# Substitutions in an antibody Fv modelled against a DUF2442 domain-containing protein

Target, a DUF2442 domain-containing protein from Alphaproteobacteria: MSISAESVRFDQDQMWVSLSDGRVLGVPLAWFPRLMGASQAEREAVEISAFGLHWEGLDEDVSVAGLLSGRGDAGGIGGEAA

Starting Fv, numbered sequentially along each chain: VH: EVQLVESGGGLVQPGGSLRLSCAASEFTFSLRKMSWVRQAPGKGLEWVSVIDRDGRTNYADSVKGRFTISRDNSKNTLYLQMNSLRAEDTGVYYCARVRWFRLLYWGQGTLVTVSS VL: DIQMTQSPSSLSASVGDRVTITCQASQDLGEPYNWYQQKPGKAPKLLIFDNDKLETGVPSRFSASGSGTDFTFTISSLQPEDIATYYCHQEYNGRLTFGQGTRLEIK

Structure prediction before any mutation:
Amino acid sequence: MSISAESVRFDQDQMWVSLSDGRVLGVPLAWFPRLMGASQAEREAVEISAFGLHWEGLDEDVSVAGLLSGRGDAGGIGGEAA
Amino acid sequence: EVQLVESGGGLVQPGGSLRLSCAASEFTFSLRKMSWVRQAPGKGLEWVSVIDRDGRTNYADSVKGRFTISRDNSKNTLYLQMNSLRAEDTGVYYCARVRWFRLLYWGQGTLVTVSS
Amino acid sequence: DIQMTQSPSSLSASVGDRVTITCQASQDLGEPYNWYQQKPGKAPKLLIFDNDKLETGVPSRFSASGSGTDFTFTISSLQPEDIATYYCHQEYNGRLTFGQGTRLEIK
């Protein structure tokens, strides 16, 4: 069975994702540099799909399965360690 | 409506180079993640590369080190620099716009033939 | 990375037939499946996303379902314009994988 996101809220350093199985997942914004650098209004302009969190204005798509397995953007697409 | 037009395909010898272009219109190109996908004659689709709005990239293992995806946002153009070409690189190359984990819009493709 | 295997590799069916194509991933990563149609000589076109959602303008005769590693794509009543090759697709960790394709012909 797929676990999906139901809502997201933000504080200074983290986003808090409420999941369909009742858990709340705390995710460091630093995992996603575009979210880390965004304003609160930009962060809150999130669309939730069955499988992801989407910010059209930031062109950021975050997989819920990815969050559950500990995947962030810092080591994602094209990212190479300094 | 979104349009993607590939160009730059042609015949090239093994070991040669080509640069493909994809002209984008009808959307804010600079804000969007883009991908190249190829298809060998009579075969299936194979992902090649992706680039995000910040210029971060990823590549299929079969092309890593030989191909370079890039973008010029001032020209609304996506590029694929293909070096050290091999016969197995022969195929039609499509550019596509990525959105919400899928390839929403596709160009019509440009043919690359790598042959002696 | 993931291997995606479609069955059958090709099939022939009559207009009005129900057509079913399967896609099996080598492991369950919890990521959604997408389905593309490619007509001869044309670019692929997205039909279905997020396992079972129809893209805008796609006829209701197309559907998909499944869970885990096993997904199916169905045409409820085959039409002549449905001659195409069909691909399943998944994105995982910034990398994209397609099934090998299923070629559909009309008898």

All structures and binding effects described here were computed, and none was measured.

## CDR-L1, CDR-L3 and the basic residues of VH

Round 1 put methionine in place of VL Glu31 and glycine in place of VL Asn93. The glutamate had hydrogen-bonded to target Ser63 and paired with target Arg71, against which the asparagine also rested. Predicted affinity decreased, and the starting Fv remained the parent. Met31 lay against target Ser63 and Ala65, Gly93 made only glancing contact, and VH Asp52 lost its salt bridge to target Arg34. Loosening both holds on Arg71 at once may have been costly.

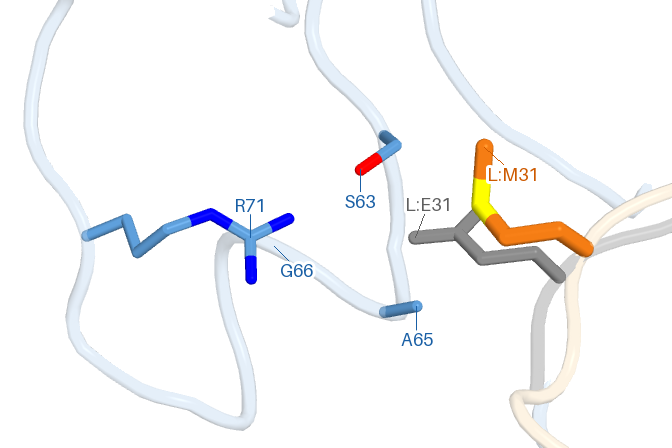
Methionine in place of VL Glu31 near target Ser63, Ala65 and Arg71, with the old side chain gray, the new one orange and target residues blue. Here and below, any dashes link polar atoms that lie close in one sampled model; some don't hold up in repeat predictions, and the text doesn't count them.

Round 2 tried histidine in place of VH Arg32, leucine in place of VH Arg53 and glutamine in place of VH Arg99. Arg32 had paired with target Glu56 and Asp59, Arg99 with Glu56, and Arg53 had hydrogen-bonded to the backbone of target Gly57 and Leu58. Versus the parent, the variant was predicted to be a far weaker binder. No reliable complex emerged, plausibly because so much positive charge was withdrawn from an acidic surface.

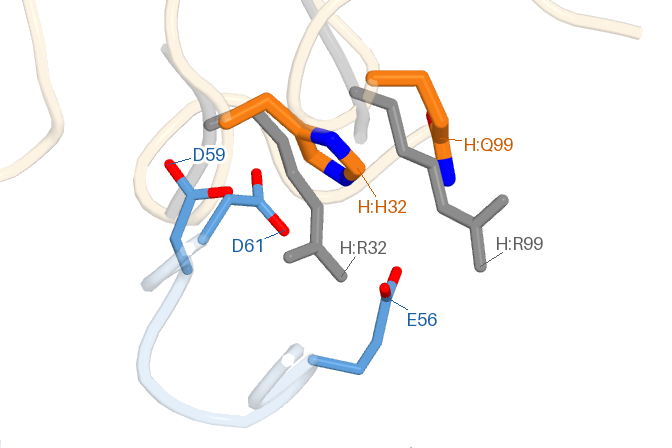
Glutamine in place of VH Arg99 and histidine in place of VH Arg32, overlaid on the parent's pose near target Glu56, Asp59 and Asp61.

Round 3 tested asparagine in place of VH Arg99 alone, the salt-bridge partner of target Glu56. The prediction flagged an affinity loss, and the parent was retained. Asn99 hardly reached Glu56, and the link between VH Asp52 and target Arg34 also disappeared. A short, neutral amide probably offered neither the reach nor the charge needed here.

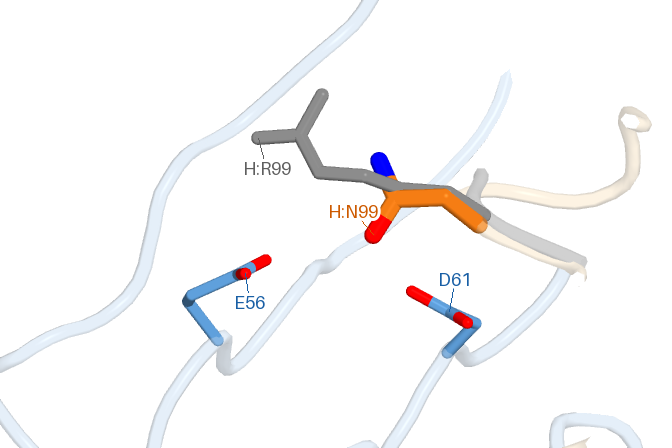
Asparagine in place of VH Arg99, with target Glu56 and Asp61.

Round 4 combined lysine in place of VH Leu31, tyrosine in place of VH Arg32 and isoleucine in place of VL Pro32. The leucine had grazed target Asp59, the arginine had bridged target Glu56 and Asp59, and the proline had rested on target Phe51. Carrying these substitutions, the binder was severely impaired in predicted binding. It could not be placed with confidence. Loss of the Arg32 salt bridges was a plausible cause, though the proline may also have shaped CDR-L1.

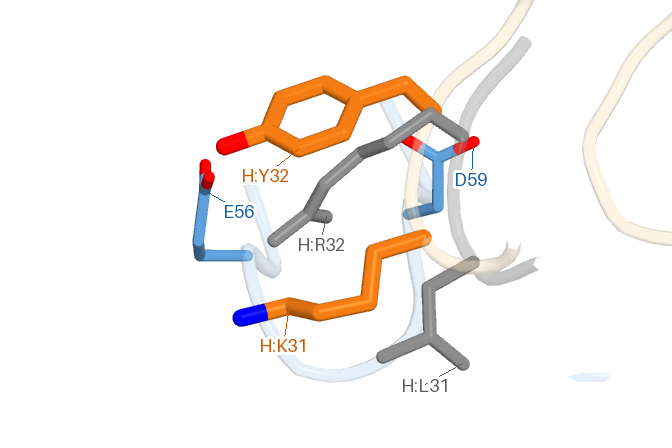
Tyrosine in place of VH Arg32 and lysine in place of VH Leu31, overlaid on the parent's pose near target Glu56 and Asp59.

Round 5 introduced alanine in place of VH Lys33 and serine in place of VH Asn58. Lys33 had lain against target Ile77 and hydrogen-bonded through its backbone to target Asp59, while Asn58 had skimmed target Ile77 and Gly78. Predicted affinity decreased sharply. No dependable binding geometry was found. Alanine can still make backbone hydrogen bonds, so the lysine's length or charge may have mattered, although its effect was not isolated.

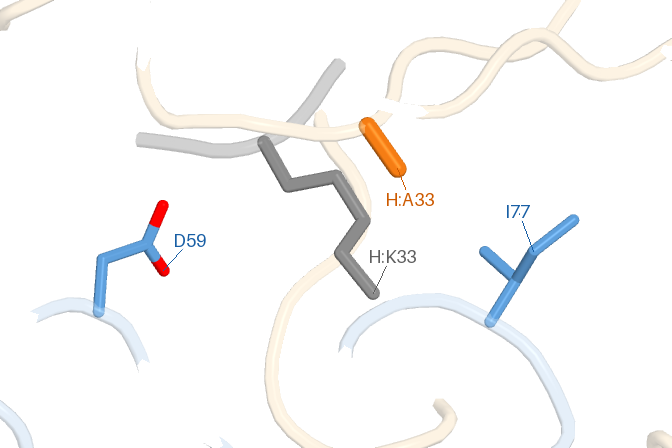
Alanine in place of VH Lys33, with target Asp59 and Ile77.

## The VH loops and the target strands

Round 6 placed valine in place of VH Phe29, a CDR-H1 residue without persistent target contact. Versus the parent, the variant was probably the stronger binder, and it became the new parent. Val29 also stayed clear of the target, but VH Arg32, Asp54 and Trp100 gained packing against target Asp59, Arg34 and Asp61, respectively. The effect was presumably indirect, with the smaller side chain letting the loops settle differently.

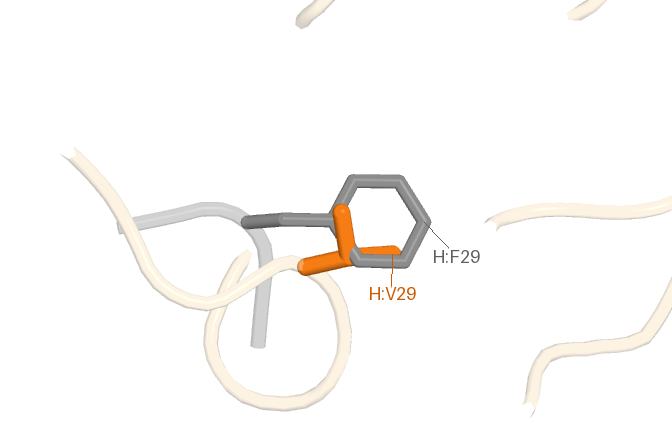
Valine in place of VH Phe29, with no target residue near enough to be drawn.

Round 7 used asparagine in place of VH Arg56 and phenylalanine in place of VH Trp100. The arginine had paired with target Asp73 and touched target Ile77, but sat near the like charge of target Arg34. The tryptophan had covered target Glu47, Ile48, Ser49, His54 and Asp61. The prediction flagged an affinity gain, and both substitutions were carried forward. Asn56 only brushed Ile77. Phe100 gave up Ile48, added target Gly52 and Leu53, and kept the backbone hydrogen bond to Asp61. Relief of repulsion, a better-seated ring, or both could have been responsible.

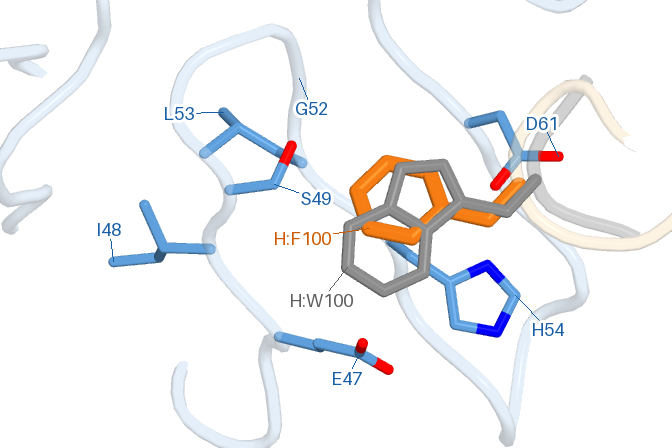
Phenylalanine in place of VH Trp100, with target Glu47, Ser49, Gly52, Leu53, His54 and Asp61.

Round 8 examined asparagine in place of VH Arg102, a CDR-H3 residue with no lasting target contact. Carrying it, the binder was greatly impaired in modelled binding, and the parent stood. Asn102 made no lasting contact either, so contacts did not explain the result. The arginine may have supported the loop or attracted the acidic target from a distance.

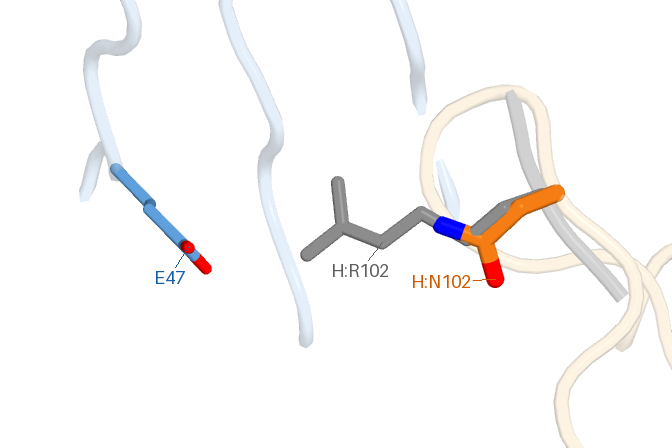
Asparagine in place of VH Arg102, with target Glu47.

Round 9 put proline in place of VH Asp54, which had leaned on target Arg34 and formed a salt bridge with it. Predicted affinity fell steeply. The variant had no trustworthy pose. Proline removed the charge and constrained the backbone, and either change could have upset the fit of CDR-H2 against Arg34.

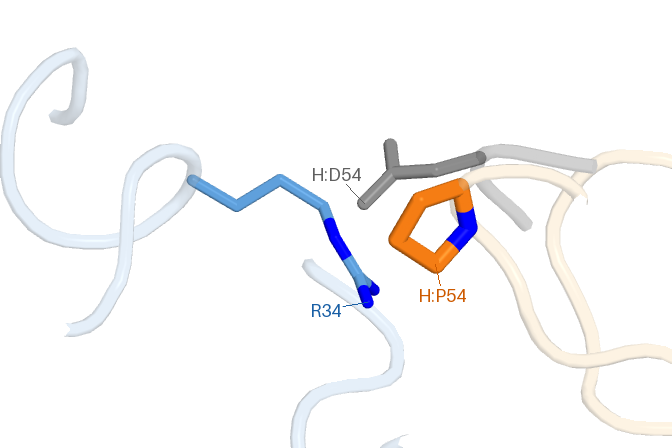
Proline in place of VH Asp54, overlaid on the parent's pose beside target Arg34.

Round 10 paired glycine in place of VH Arg53 with lysine in place of VH Arg99. Arg53 had rested on target Arg34 and Leu58 and bonded to the Gly57–Leu58 backbone. Arg99 by then bridged target Glu47 and Glu56 and touched target His54. Versus the parent, the variant was probably the weaker binder. The pose shifted, and Gly53 scarcely met the target. Lys99 paired with target Glu56, Asp59 and Asp61, but VH Arg32 and Arg97 lost Glu56, and VH Asp54 approached the like-charged target Glu60. The new salt bridges apparently did not make up for the disrupted network.

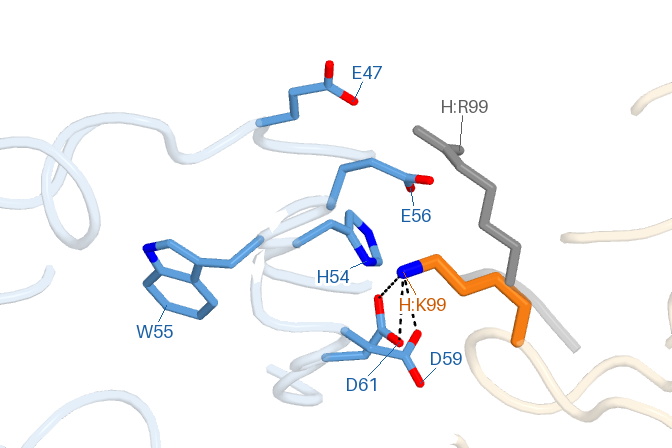
Lysine in place of VH Arg99, with target Glu47, His54, Glu56, Asp59 and Asp61.

## The VL edge and the VH charge network

Round 11 brought asparagine in place of VL Leu29, methionine in place of VL Glu31 and tyrosine in place of VL Glu91. Leu29 had grazed target Ala65, Glu31 had engaged target Ser63 and Arg71, and Glu91 had no regular partner. The prediction flagged an affinity gain, and this variant became the parent. Asn29 still grazed Ala65, Met31 lay on Ser63 and Ala65, and Tyr91 brushed target Gly75 and Ile77. VH Lys33 gained a salt bridge to target Asp61, while VL Tyr92 left Arg71. Shedding negative charge may have suited the acidic target. Because Met31 also appeared in round 1, its value evidently depended on context, or the gain came from its companions.

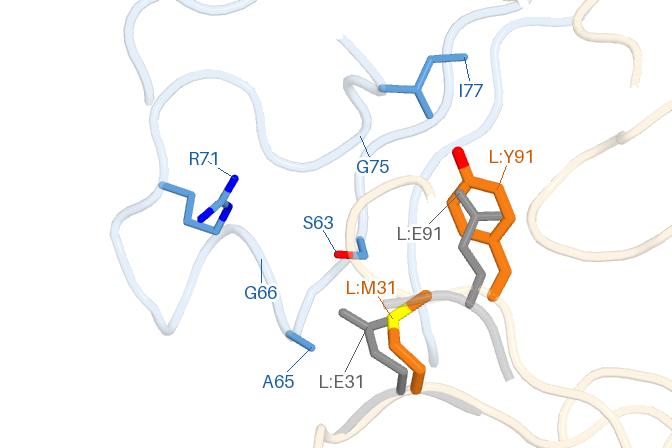
Methionine in place of VL Glu31 and tyrosine in place of VL Glu91, with target Ser63, Ala65, Arg71, Gly75 and Ile77.

Round 12 tried threonine in place of VH Arg32, glutamate in place of VH Asp54 and serine in place of VH Arg97. Both arginines had paired with target Glu56, Arg32 also with target Asp59, and Asp54 with target Arg34. Carrying these substitutions, the binder was heavily impaired in predicted binding. No convincing complex formed. Depriving Glu56 of these partners seemed the likeliest cause, though the longer acid at position 54 may also have fitted poorly.

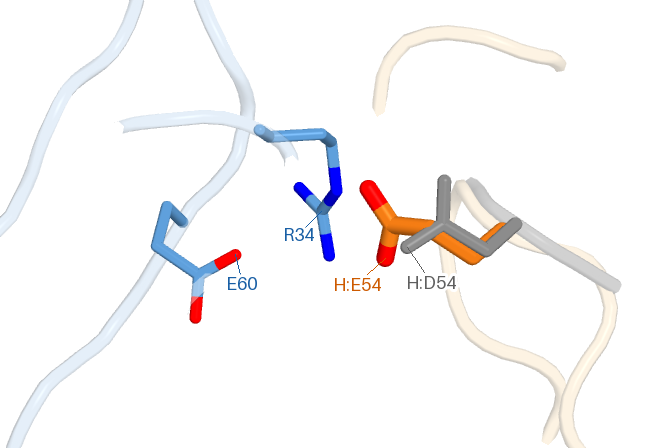
Glutamate in place of VH Asp54, overlaid on the parent's pose near target Arg34 and Glu60.

Round 13 tested glutamate in place of VH Asp52, which had rested on target Ile77, and threonine in place of VH Arg99, the partner of target Glu47 and Glu56. Predicted affinity decreased greatly. Both new residues made only marginal contact, and VH Asp54 lost its hold on target Arg34. As in round 3, a short, neutral residue at position 99 seemed inadequate, and Glu52 may additionally have disturbed CDR-H2.

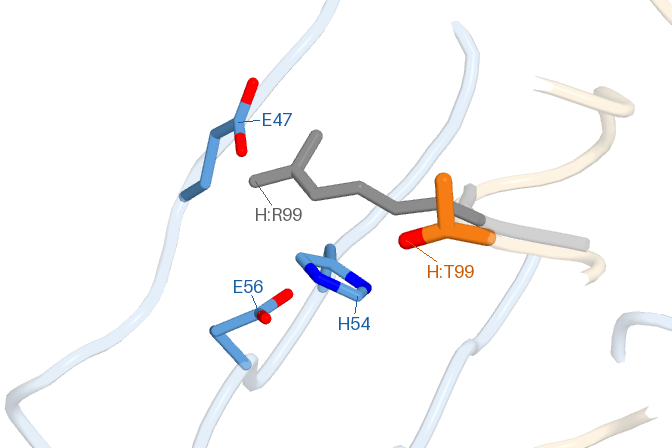
Threonine in place of VH Arg99, with target Glu47, His54 and Glu56.

Round 14 combined tryptophan in place of VH Arg53, lysine in place of VH Arg97 and glutamine in place of VH Phe100. These had engaged, respectively, the target's Gly57–Leu58 backbone, Glu56 and the strand surface around Ser49 and His54. Versus the parent, the variant was probably a much weaker binder. In a shifted pose, Trp53 kept only target Arg34, Lys97 switched to target Asp59, and Gln100 retained just His54 and target Asp61. VH Arg32 also lost Glu56. Weaker polar anchoring and the missing ring may both have contributed.

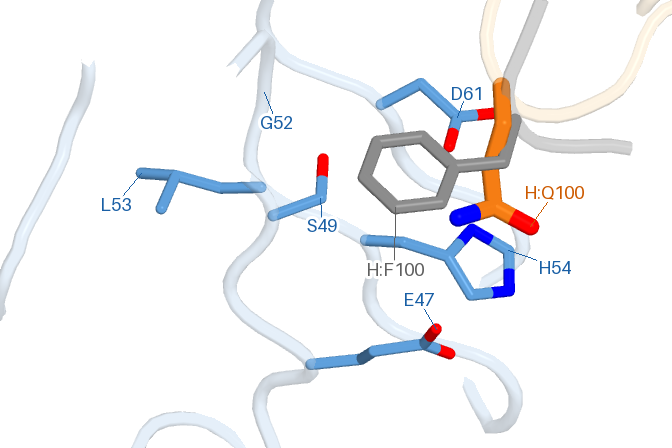
Glutamine in place of VH Phe100, with target Glu47, Ser49, Gly52, Leu53, His54 and Asp61.

## Residues near target Asp59 and the Ile77 loop

Round 15 put valine in place of VH Leu31, which had lightly touched target Asp59. The prediction flagged essentially no change in affinity, and the parent was kept. Val31 made the same faint contact, suggesting that little depended on this side chain's exact size.

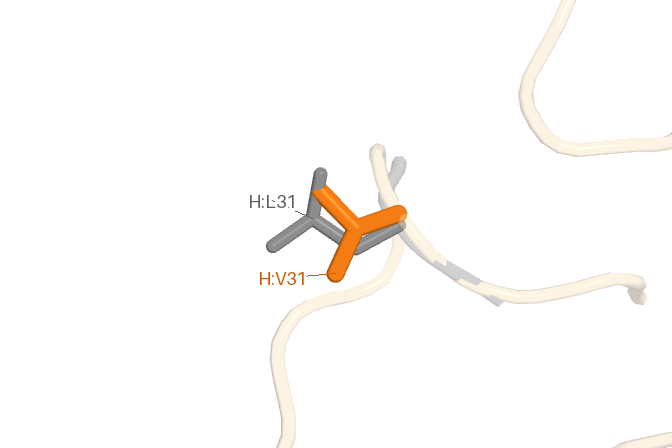
Valine in place of VH Leu31, with no target residue near enough to be drawn.

Round 16 examined glutamine in place of VL Tyr91, which had brushed target Gly75 and Ile77. Carrying it, the binder was about unchanged in predicted binding, and the substitution was not adopted. Gln91 brushed the same residues, although VH Phe100 lost its backbone hydrogen bond to target Asp61. The ring therefore seemed dispensable, consistent with the idea that removing the charge of Glu91 had helped in round 11.

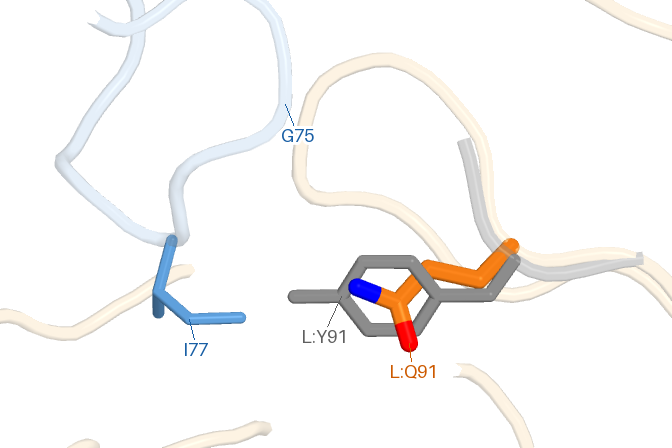
Glutamine in place of VL Tyr91, with target Gly75 and Ile77.

Round 17 used isoleucine in place of VH Val50, which had sat against target Ile77. Predicted affinity was roughly maintained, and the parent stayed. Ile50 made the same contact, while the backbone bond from VH Phe100 to target Asp61 again lapsed. Either branched hydrophobic residue appeared adequate.

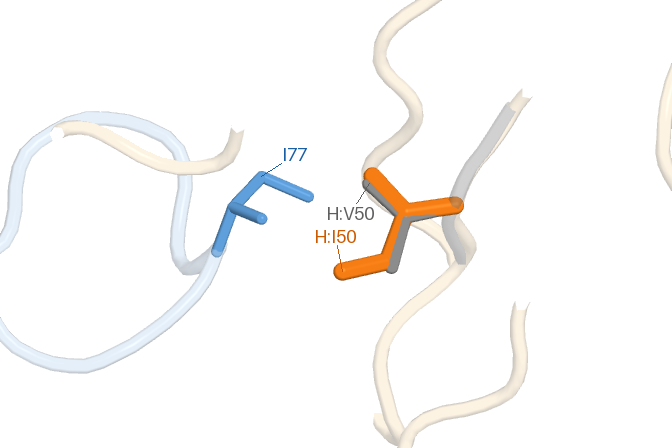
Isoleucine in place of VH Val50, with target Ile77.

## The interface as a whole

The best design came from round 11 and carried VH Val29, Asn56 and Phe100 with VL Asn29, Met31 and Tyr91. It was predicted to bind far better than the starting Fv, through a confidently modelled interface.

Final Fv: VH: EVQLVESGGGLVQPGGSLRLSCAASEFTVSLRKMSWVRQAPGKGLEWVSVIDRDGNTNYADSVKGRFTISRDNSKNTLYLQMNSLRAEDTGVYYCARVRFFRLLYWGQGTLVTVSS VL: DIQMTQSPSSLSASVGDRVTITCQASQDNGMPYNWYQQKPGKAPKLLIFDNDKLETGVPSRFSASGSGTDFTFTISSLQPEDIATYYCHQYYNGRLTFGQGTRLEIK

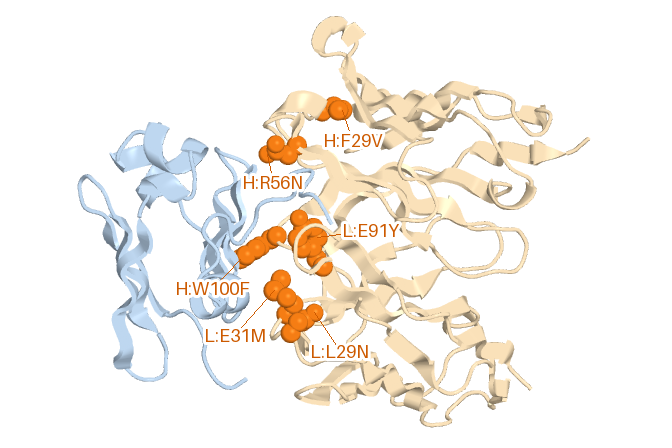
The final complex, with the target pale blue, the binder pale orange and side chains that differ from the start as orange spheres.

The predictions favored long, basic side chains facing the target's acidic residues: VH Arg32, Arg97 and Arg99 around Glu56, extending to Asp59 and Glu47, and VH Lys33 beside Asp61. They also favored VH Arg53 along the target's Gly57–Leu58 backbone, VH Asp54 opposite target Arg34, and an aromatic ring at VH position 100 over target Ser49 and His54. Only Arg99 and Asp54 among these were tested alone.

Around this core, the favored design set valine at VH position 50 against target Ile77, with isoleucine doing as well. VL Met31 lay on target Ser63 and Ala65, VL Pro32 on target Phe51, and VL Asn93 bonded to target Arg71. Neutral residues at VH position 56 and VL position 91 accompanied predicted gains. Away from direct contact, the models preferred valine to phenylalanine at VH position 29 and arginine to asparagine at VH position 102. They disfavored short, neutral replacements for the interface arginines and proline at VH position 54, and neither variant that pulled VH Arg32 off target Glu56 was rescued by new salt bridges nearby.